Researcher: The target is glucose-6-phosphate 1-epimerase from Tessaracoccus, and the site is a surface made mostly of loops.

Target sequence: MSWRPGGRERLYTASDAVVGAERMWHGGIPVCAPRFGVGNGGVPFIHGLTPKVRWRTLEVTADEGRAHIVLVTDAQVMSHLPWADRFPADLRYELDVVADATTLTIGLTIASPSRDAVVEMALHPYLLTDTARTQVTGLGGVAYHDFSNGLDGVGEDPLAVARYVDRVYTEAPSTTIADGSSALRLAGQGANSVIVWNPGPGNDQVPGEEWADFVCVEYGDVKSGALTIPAGSSHLLRLSIIAG

Starting minibinder, 93 residues: REYHFQIKHPDFDLVKQDGNVTSFKKKGSSLYVFALIEDGKLIVVVSPPSERAYKKFKDKLDDFIDSLKDYAKKEYGITEVVEYLDTNNYYYR

This is the structural model for those sequences.
């Protein structure tokens, strides 16, 4: 995925990404559902099922200055995956992506047609930035758990991110990510959690020094914020990213 | 019955037990190993953060998997083993 407001790319893609490969490319905006994190829900893997399947395209429209893409998948598509039976059996997923010259909007709808379902979800943007100069504002006073060190805390404002940080905040206010040369403003509808992550120097996840080229500021409903979607109902998680 | 893996190892830390799944993390890495007993078999899932990490730690991984096999045999009498390497959609960046 690429988004170039004012001709400037705003989404990170790792240099080891393989176009058309069988594995997940590092970068863009991964969708984590219906679970988030390591080993949650008694399954032996990380982040749900949606990262493991291709989505079906329902709509692609593009005109001058605007693009709109609608993607879908469901639990039947996922039923061949190992341990798929440990997830709600009838979930349906729709991803609605709208981009224009200033705004990228991503809406994830999860529906549970026939049963109550407990789900987690997160939109996981890799935001291009000069990480050494990056400050995240808007999280002051918000409680968090930091998975990099196992400690609880209360958010500082601004937050510096040029290190290994893996924090789950239990409220989802709007945020601004600024590195002195540009800014992005993020807002999430239907989110109760914000995740701030950077793998830090010396990591084994991204190549070389690329940890210093991005930050993830993720919006979702994760951990203690897991949701019950009632039978016959749905939940919308919508992330708006405004270049400015 | 819940099967737990209470193993101390110089290179891997136990980081979570959720139901029958015990999760371990390689010290100094985002490489995870999951262990569970299902249908009378030890299942081991290796989730490396990159191909580079997998290759770098292969010997230590094999040593740790042997420790898991020995533990399952000694504590639970389980000798059948299935190993998975999770490489396609499991690298998060």
């Amino acid at each position: 995925m690429s988004w170039r407001p004012g001709g400037r790319e705003r989404l990170y893609t790792a240099s080891d990404a393989v176009v058309g490969a069988e594995r997940m490319w590092h970068g863009g905006i991964p969708v984590c559902a219906p679970r988030f994190g390591v080993g949650n829900g008694g399954v032996p893997f990380i982040h749900g099922l949606t990262p493991k399947v291709r989505w079906r395209t329902l709509e692609v429209t593009a005109d001058e200055g605007r693009a709109h893409i609608v993607l879908v998948t469901d639990a039947q598509v996922m039923s061949h995956l190992p341990w798929a039976d440990r997830f709600p059996a009838d979930l349906r997923y729709e991803l609605d992506v709208v981009a224009d010259a200033t705004t990228l909007t991503i809406g994830l709808t999860i529906a549970s047609p026939s049963r109550d379902a407990v789900v987690e979800m997160a939109l996981h943007p890799y935001l291009l930035t000069d990480t050494a100069r990056t400050q995240v504002t808007g999280l002051g006073g918000v409680a968090y758990h930091d998975f990099s060190n196992g400690l609880d805390g209360v958010g500082e404002d601004p937050l510096a991110v040029a290190r290994y940080v893996d924090r789950v905040y239990t409220e989802a206010p709007s945020t601004t990510i600024a590195d002195g040369s540009s800014a992005l403003r993020l807002a999430g509808q239907g989110a109760n959690s914000v995740i701030v992550w950077n793998p830090g120097p010396g990591n084994d996840q991204v190549p070389g020094e690329e940890w210093a080229d991005f930050v993830c500021v993720e919006y979702g409903d994760v951990k203690s914020g897991a949701l019950t979607i009632p039978a016959g109902s749905s939940h919308l998680l919508r992330l708006s990213i405004i270049a400015g | 019955r819940e099967y737990h893996f209470q193993i101390k190892h110089p290179d891997f830390d136990l980081v979570k037990q959720d139901g029958n799944v015990t999760s371990f993390k390689k010290k100094g890495s985002s490489l995870y190993v999951f262990a569970l007993i299902e249908d009378g078999k030890l299942i081991v899932v290796v989730s490396p953060p990159s191909e580079r990490a997998y290759k770098k730690f292969k010997d230590k991984l094999d040593d740790f998997i042997d420790s898991l096999k020995d533990y399952a045999k000694k504590e639970y009498g389980i000798t059948e083993v299935v190993e998975y390497l999770d490489t396609n959609n499991y690298y998060y960046r």

How do they meet?

Modeller: The binder's strands cover a hydrophobic patch formed by target Val38, Pro44, Phe45 and Trp83, while its first helix and nearby loops meet the target loop around Asp204 and Gln205. All structures and outcomes here are computed predictions, untested by experiment.

Researcher: What does p.Arg52His do in the binder's first helix?

Modeller: It scores about the same, so the starting design remains the incumbent. Arginine rests against target Pro207, whereas histidine only grazes Asp204, suggesting that the proline contact is dispensable here.

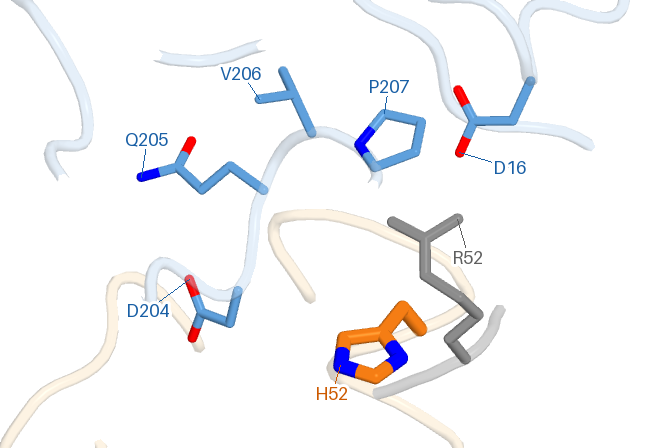
The p.Arg52His site, with the old side chain gray, the new one orange, and target Asp16 and Asp204 to Pro207 blue. Throughout, dashed lines are the polar contacts of just the one model drawn; the text follows the consensus of the predictions, so the two can differ.

Researcher: And p.Ser29Ile, in a binder loop?

Modeller: That mutant is far superior by the score and becomes the incumbent. Serine's hydrogen bond to target Asp204 gives way to isoleucine packing against Gln205. The pose shifts: binder Asn20 gains a hydrogen bond to target Arg86, and binder Arg52 one to the Gln205 backbone, although binder Ser30 loses its bond to Gln205. The larger nonpolar side chain may help both directly and by reseating the binder.

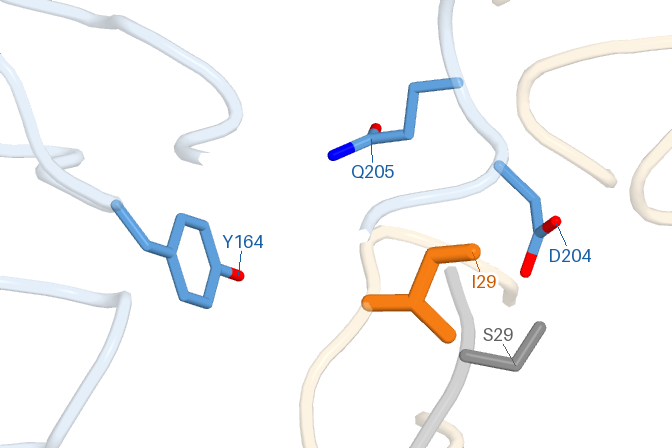
The p.Ser29Ile replacement beside target Tyr164, Asp204 and Gln205.

Researcher: With Ile29 in place, how does p.Arg52Lys fare?

Modeller: It is roughly level with the incumbent, which stays. Arginine now forms a salt bridge with target Asp16 and hydrogen bonds to the backbone from Asp204 to Val206. Lysine instead pairs with Asp204, while binder Ser30 gains bonds to Gln205, so the changes may offset each other.

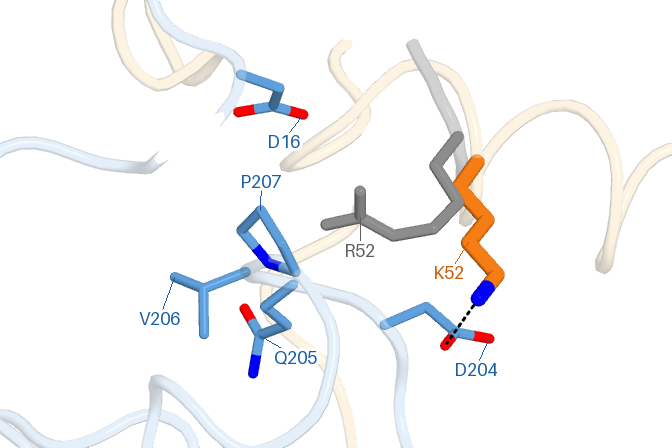
The p.Arg52Lys replacement with target Asp16 and Asp204 to Pro207.

Researcher: What about p.Phe34Leu with p.Asn89Phe?

Modeller: By the score, the pair is far inferior. In the incumbent, Phe34 on the third strand lies against target Val38, Pro44, Phe45 and Ile46, and loop residue Asn89 also touches Ile46. The mutant cannot be placed reliably, so its contacts are unknown. Leucine may cover the patch less fully than an aromatic ring, but either replacement could be responsible.

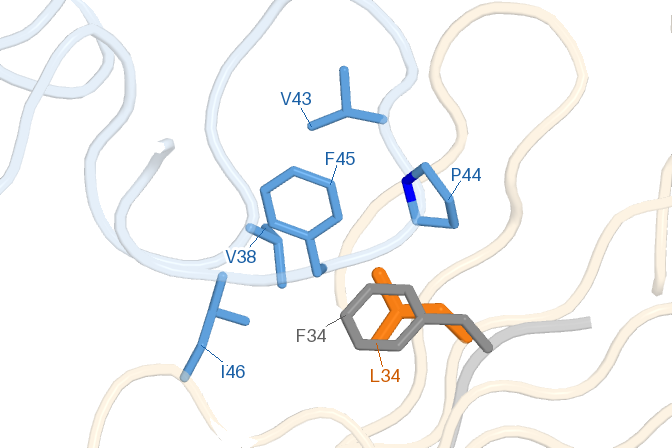
The p.Phe34Leu site with target Val38 and Val43 to Ile46.

Researcher: How do p.Val45Leu and p.Ala53Lys do together?

Modeller: They are far inferior by the score, again without a dependable pose. Binder Val45, on the fourth strand, sits against target Pro44 and Trp83, and helical Ala53 against Asp204. Both replacements add bulk where the proteins already touch, so crowding is plausible at either position.

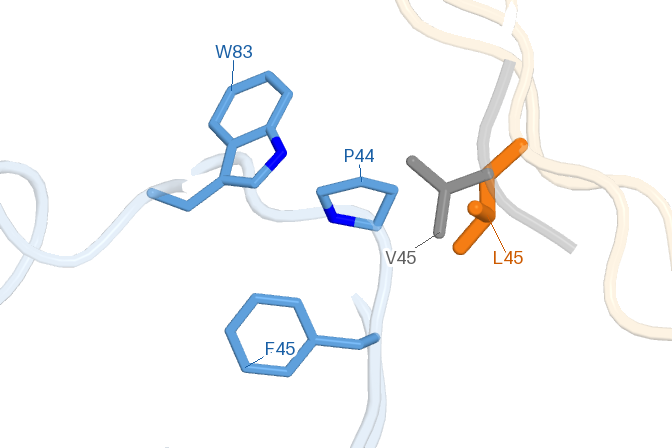
The p.Val45Leu site with target Pro44, Phe45 and Trp83.

Researcher: What comes of p.Asp18Glu plus p.Arg52Tyr?

Modeller: This mutant is superior by the score, and both replacements carry forward. On the first strand, the longer glutamate keeps a hydrogen bond to the target's Gly41 backbone, drops the one to Gly42 and extends its packing to Asn40. Tyrosine gives up arginine's polar network and leans on target Asp204, while binder Ser30 and Ser50 gain bonds to Gln205. Position 52 evidently needs no positive charge, but neither replacement can be credited alone.

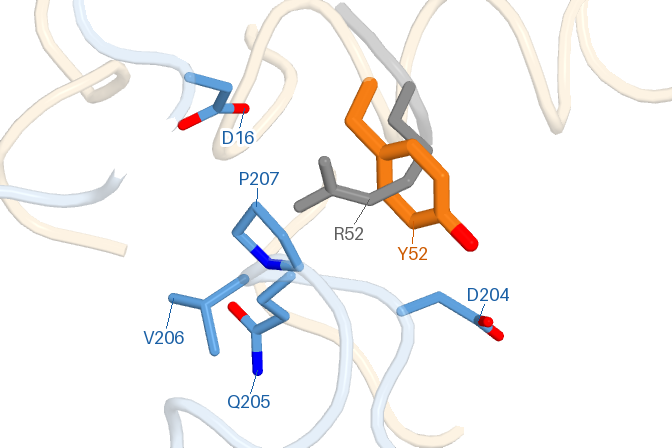
The p.Arg52Tyr replacement with target Asp16 and Asp204 to Pro207.

Researcher: And p.Asn20Gly with p.Ser47Gly?

Modeller: The result is inferior by the score. Binder Asn20, in a loop, loses its hydrogen bond to target Arg86, and strand residue Ser47 its faint contact with Phe45 and Ile46. Neither glycine engages the target consistently, though the pose shifts and the binder's Gly19 backbone picks up Arg86. Added backbone flexibility may contribute to the cost.

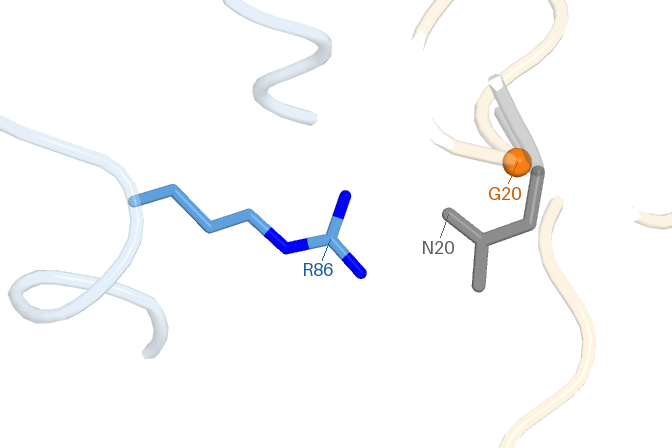
The p.Asn20Gly replacement with target Arg86.

Researcher: What happens with p.Lys25Pro and p.Gly28Asn?

Modeller: That combination is far inferior by the score. Binder Lys25 only brushes target Phe147 and Tyr164, and proline loses even that, while position 28 stays marginal near Tyr164. Farther away, binder Phe34 and Asp86 lose contacts with target Ile46. Proline may disrupt the second strand, or the loop may need glycine's flexibility.

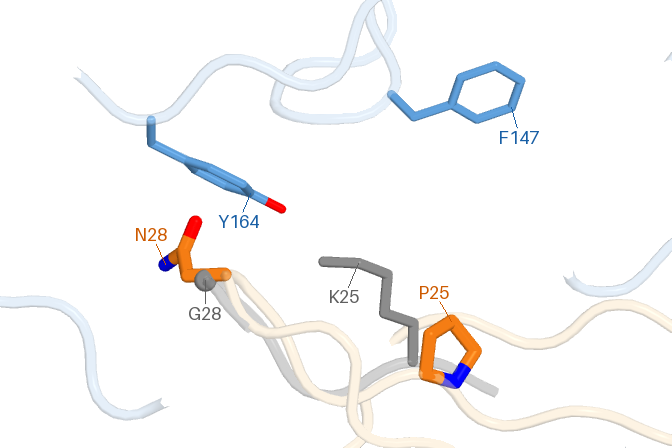
The p.Gly28Asn and p.Lys25Pro replacements with target Phe147 and Tyr164.

Researcher: How about p.Thr87Glu alone?

Modeller: It is inferior by the score. Neither residue holds a steady target contact from this binder loop, so direct contacts do not explain it. Its neighbors Asp86 and Asn88 lose contacts around target Phe45 and Ile46, which suggests a disturbed loop.

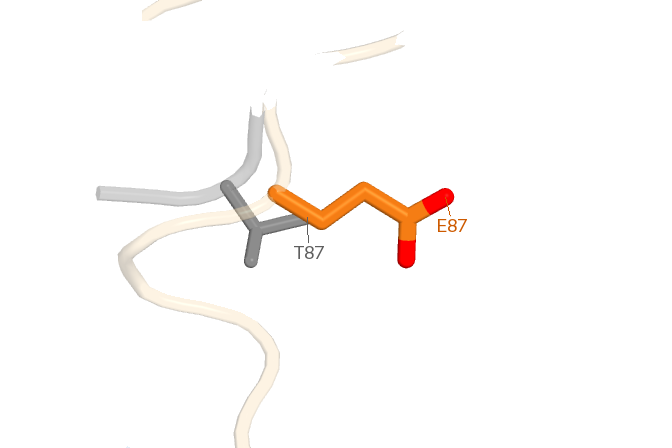
The p.Thr87Glu replacement, with no target residue near enough to draw.

Researcher: What of p.Val21Asn combined with p.Tyr91Glu?

Modeller: The score puts it far below the incumbent. Val21, on the binder's second strand, touches target Gly42 and Pro44. Asparagine bonds to the Gly42 and Val43 backbone but leaves the proline. Binder position 91 goes from glancing contacts to a backbone hydrogen bond with target Tyr126. The pose moves, and binder Phe34 loses Val38 and Ile46, so the new polar bonds apparently fail to repay the lost hydrophobic packing.

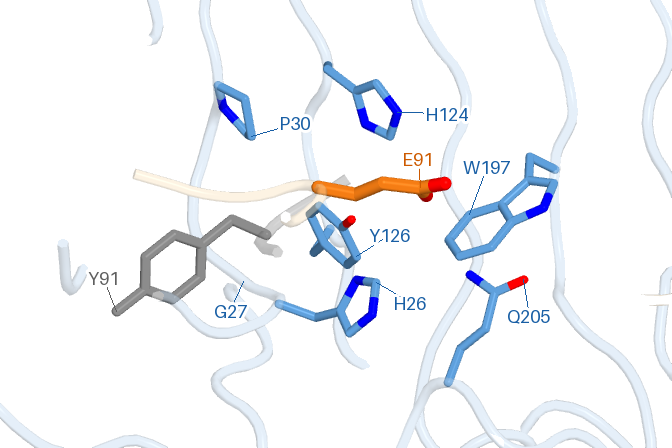
The p.Tyr91Glu site with target residues including Gly27, Pro30 and Tyr126.

Researcher: And p.Asp86Trp?

Modeller: Tryptophan is far inferior by the score. The binder's aspartate forms a salt bridge with target Lys52 and a hydrogen bond to the Ile46 backbone. Tryptophan lies against Phe45, Lys52 and Pro82 but makes neither polar interaction, and the pose shifts. This loop position seems to suit a small, charged acceptor more than a large ring.

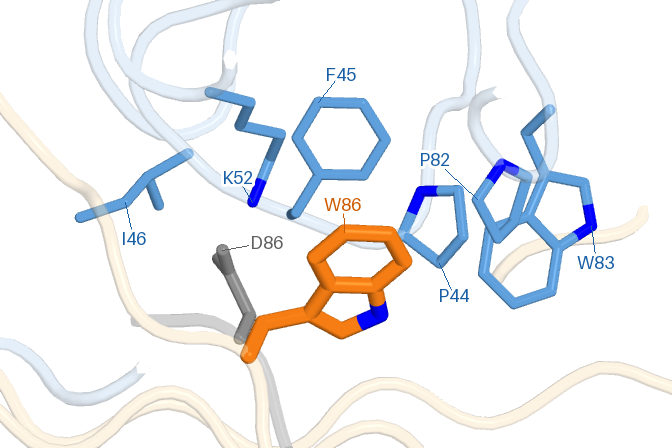
The p.Asp86Trp site with target residues including Phe45, Ile46, Lys52 and Pro82.

Researcher: How does p.Leu36Phe fare alongside p.Tyr84Leu?

Modeller: Together they are far inferior by the score. On the binder's third strand, phenylalanine keeps leucine's contact with target Pro44 and adds Trp83. On the fifth, Leu84 loses tyrosine's contact with that tryptophan. The binder shifts, and its Phe34 comes away from target Val38 and Ile46. Redistributing the bulk may spoil the sheet's fit.

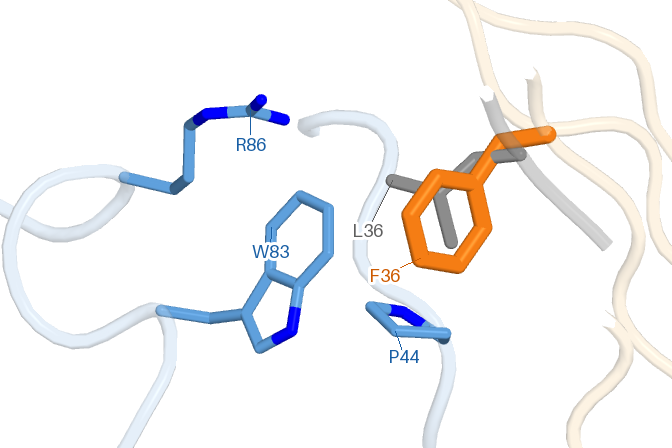
The p.Leu36Phe replacement with target Pro44, Trp83 and Arg86.

Researcher: What does p.Tyr84Glu do by itself?

Modeller: By the score, it is inferior. Glutamate also loses the packing against target Trp83, and binder Glu38 loses its hydrogen bond to that residue. Since neither leucine nor glutamate keeps the contact, an aromatic ring probably suits position 84.

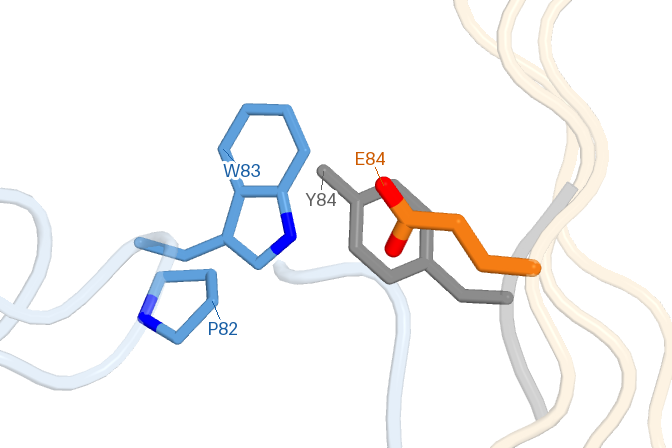
The p.Tyr84Glu replacement with target Pro82 and Trp83.

Researcher: And p.Tyr90Glu?

Modeller: This mutant is inferior by the score. Binder Tyr90 has no persistent target contact, and glutamate merely skims target His26. Binder Asp86 and Asn88 lose their hydrogen bonds to the target's Ile46 backbone, so the cost may come indirectly through the loop's shape.

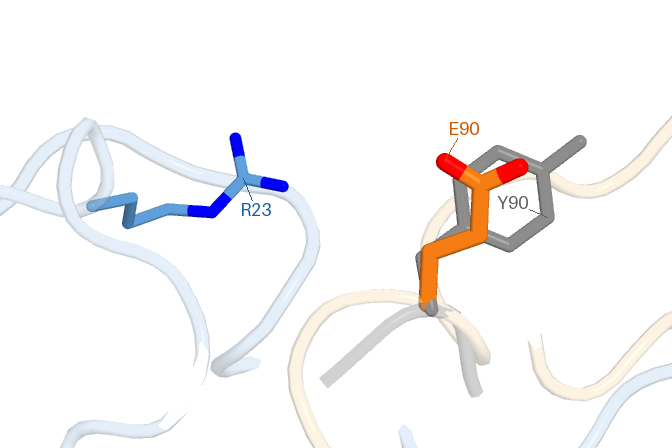
The p.Tyr90Glu replacement with target Arg23.

Researcher: What about p.Phe57His with p.Tyr92Phe?

Modeller: The pair is superior by the score and becomes the incumbent. In the binder's helix, histidine keeps phenylalanine's packing against target Asp204, and its polar ring adds hydrogen bonds to the Asn203 and Asp204 backbone. Binder loop position 92 loses its backbone bond to target Tyr126 and has no steady contact left. The pose shifts, letting binder Ile29 and Ser30 bond to target Tyr164. Histidine offers a plausible explanation, but its effect is not isolated.

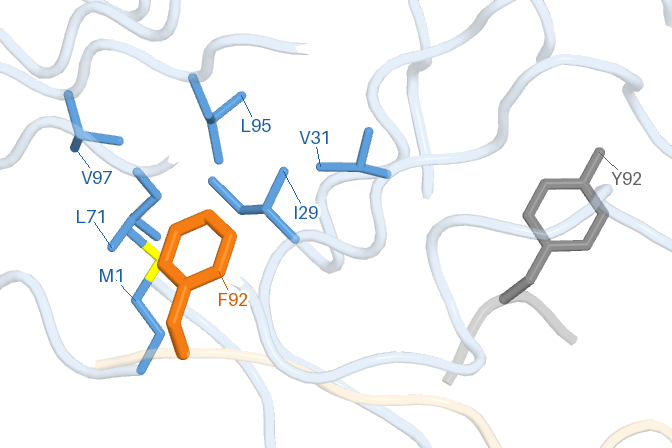
The p.Tyr92Phe site, with the old binder laid onto the new pose and target residues including Met1, Ile29 and Val31.

Researcher: Which design is best overall?

Modeller: That incumbent, which carries p.Asp18Glu, p.Ser29Ile, p.Arg52Tyr, p.Phe57His and p.Tyr92Phe. It is far superior to the start by the score, and its interface is predicted with confidence.

Final sequence: REYHFQIKHPDFDLVKQEGNVTSFKKKGISLYVFALIEDGKLIVVVSPPSEYAYKKHKDKLDDFIDSLKDYAKKEYGITEVVEYLDTNNYYFR

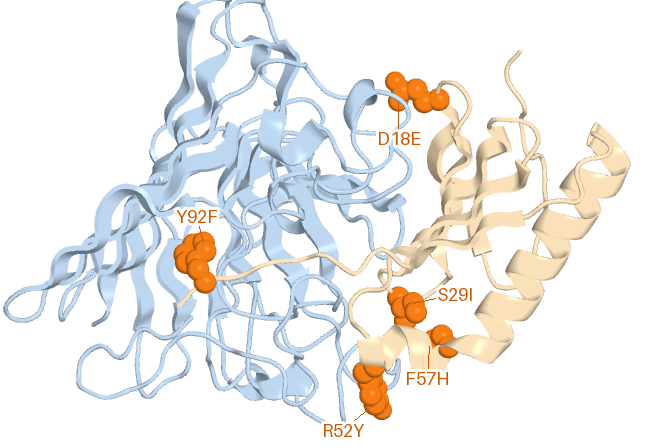
The whole final complex, with the target pale blue, the binder pale orange and side chains that differ from the start as orange spheres.

Researcher: So what does this target want from a binder?

Modeller: The predictions favor a closely fitted hydrophobic sheet, with binder Val21, Phe34, Leu36, Val45 and aromatic Tyr84 covering target Val38, Pro44 to Ile46, and Trp83. Around it they favor polar partners, most clearly binder Asp86 for target Lys52, with binder Asn20 and Glu38 meeting Arg86 and binder Glu18 reaching the Gly41 backbone.

At the target's Asn203 to Pro207 loop, they favor nonpolar isoleucine at binder position 29. Hydrogen-bonding His57 and aromatic Tyr52 have support only in paired replacements, and position 52 tolerates several side chains.

They disfavor a bulky ring at binder position 86 and glutamate at 84, 87 or 90. With less certainty about individual causes, they also argue against resizing the sheet's hydrophobic residues, making them polar, or putting proline or glycine into its strands.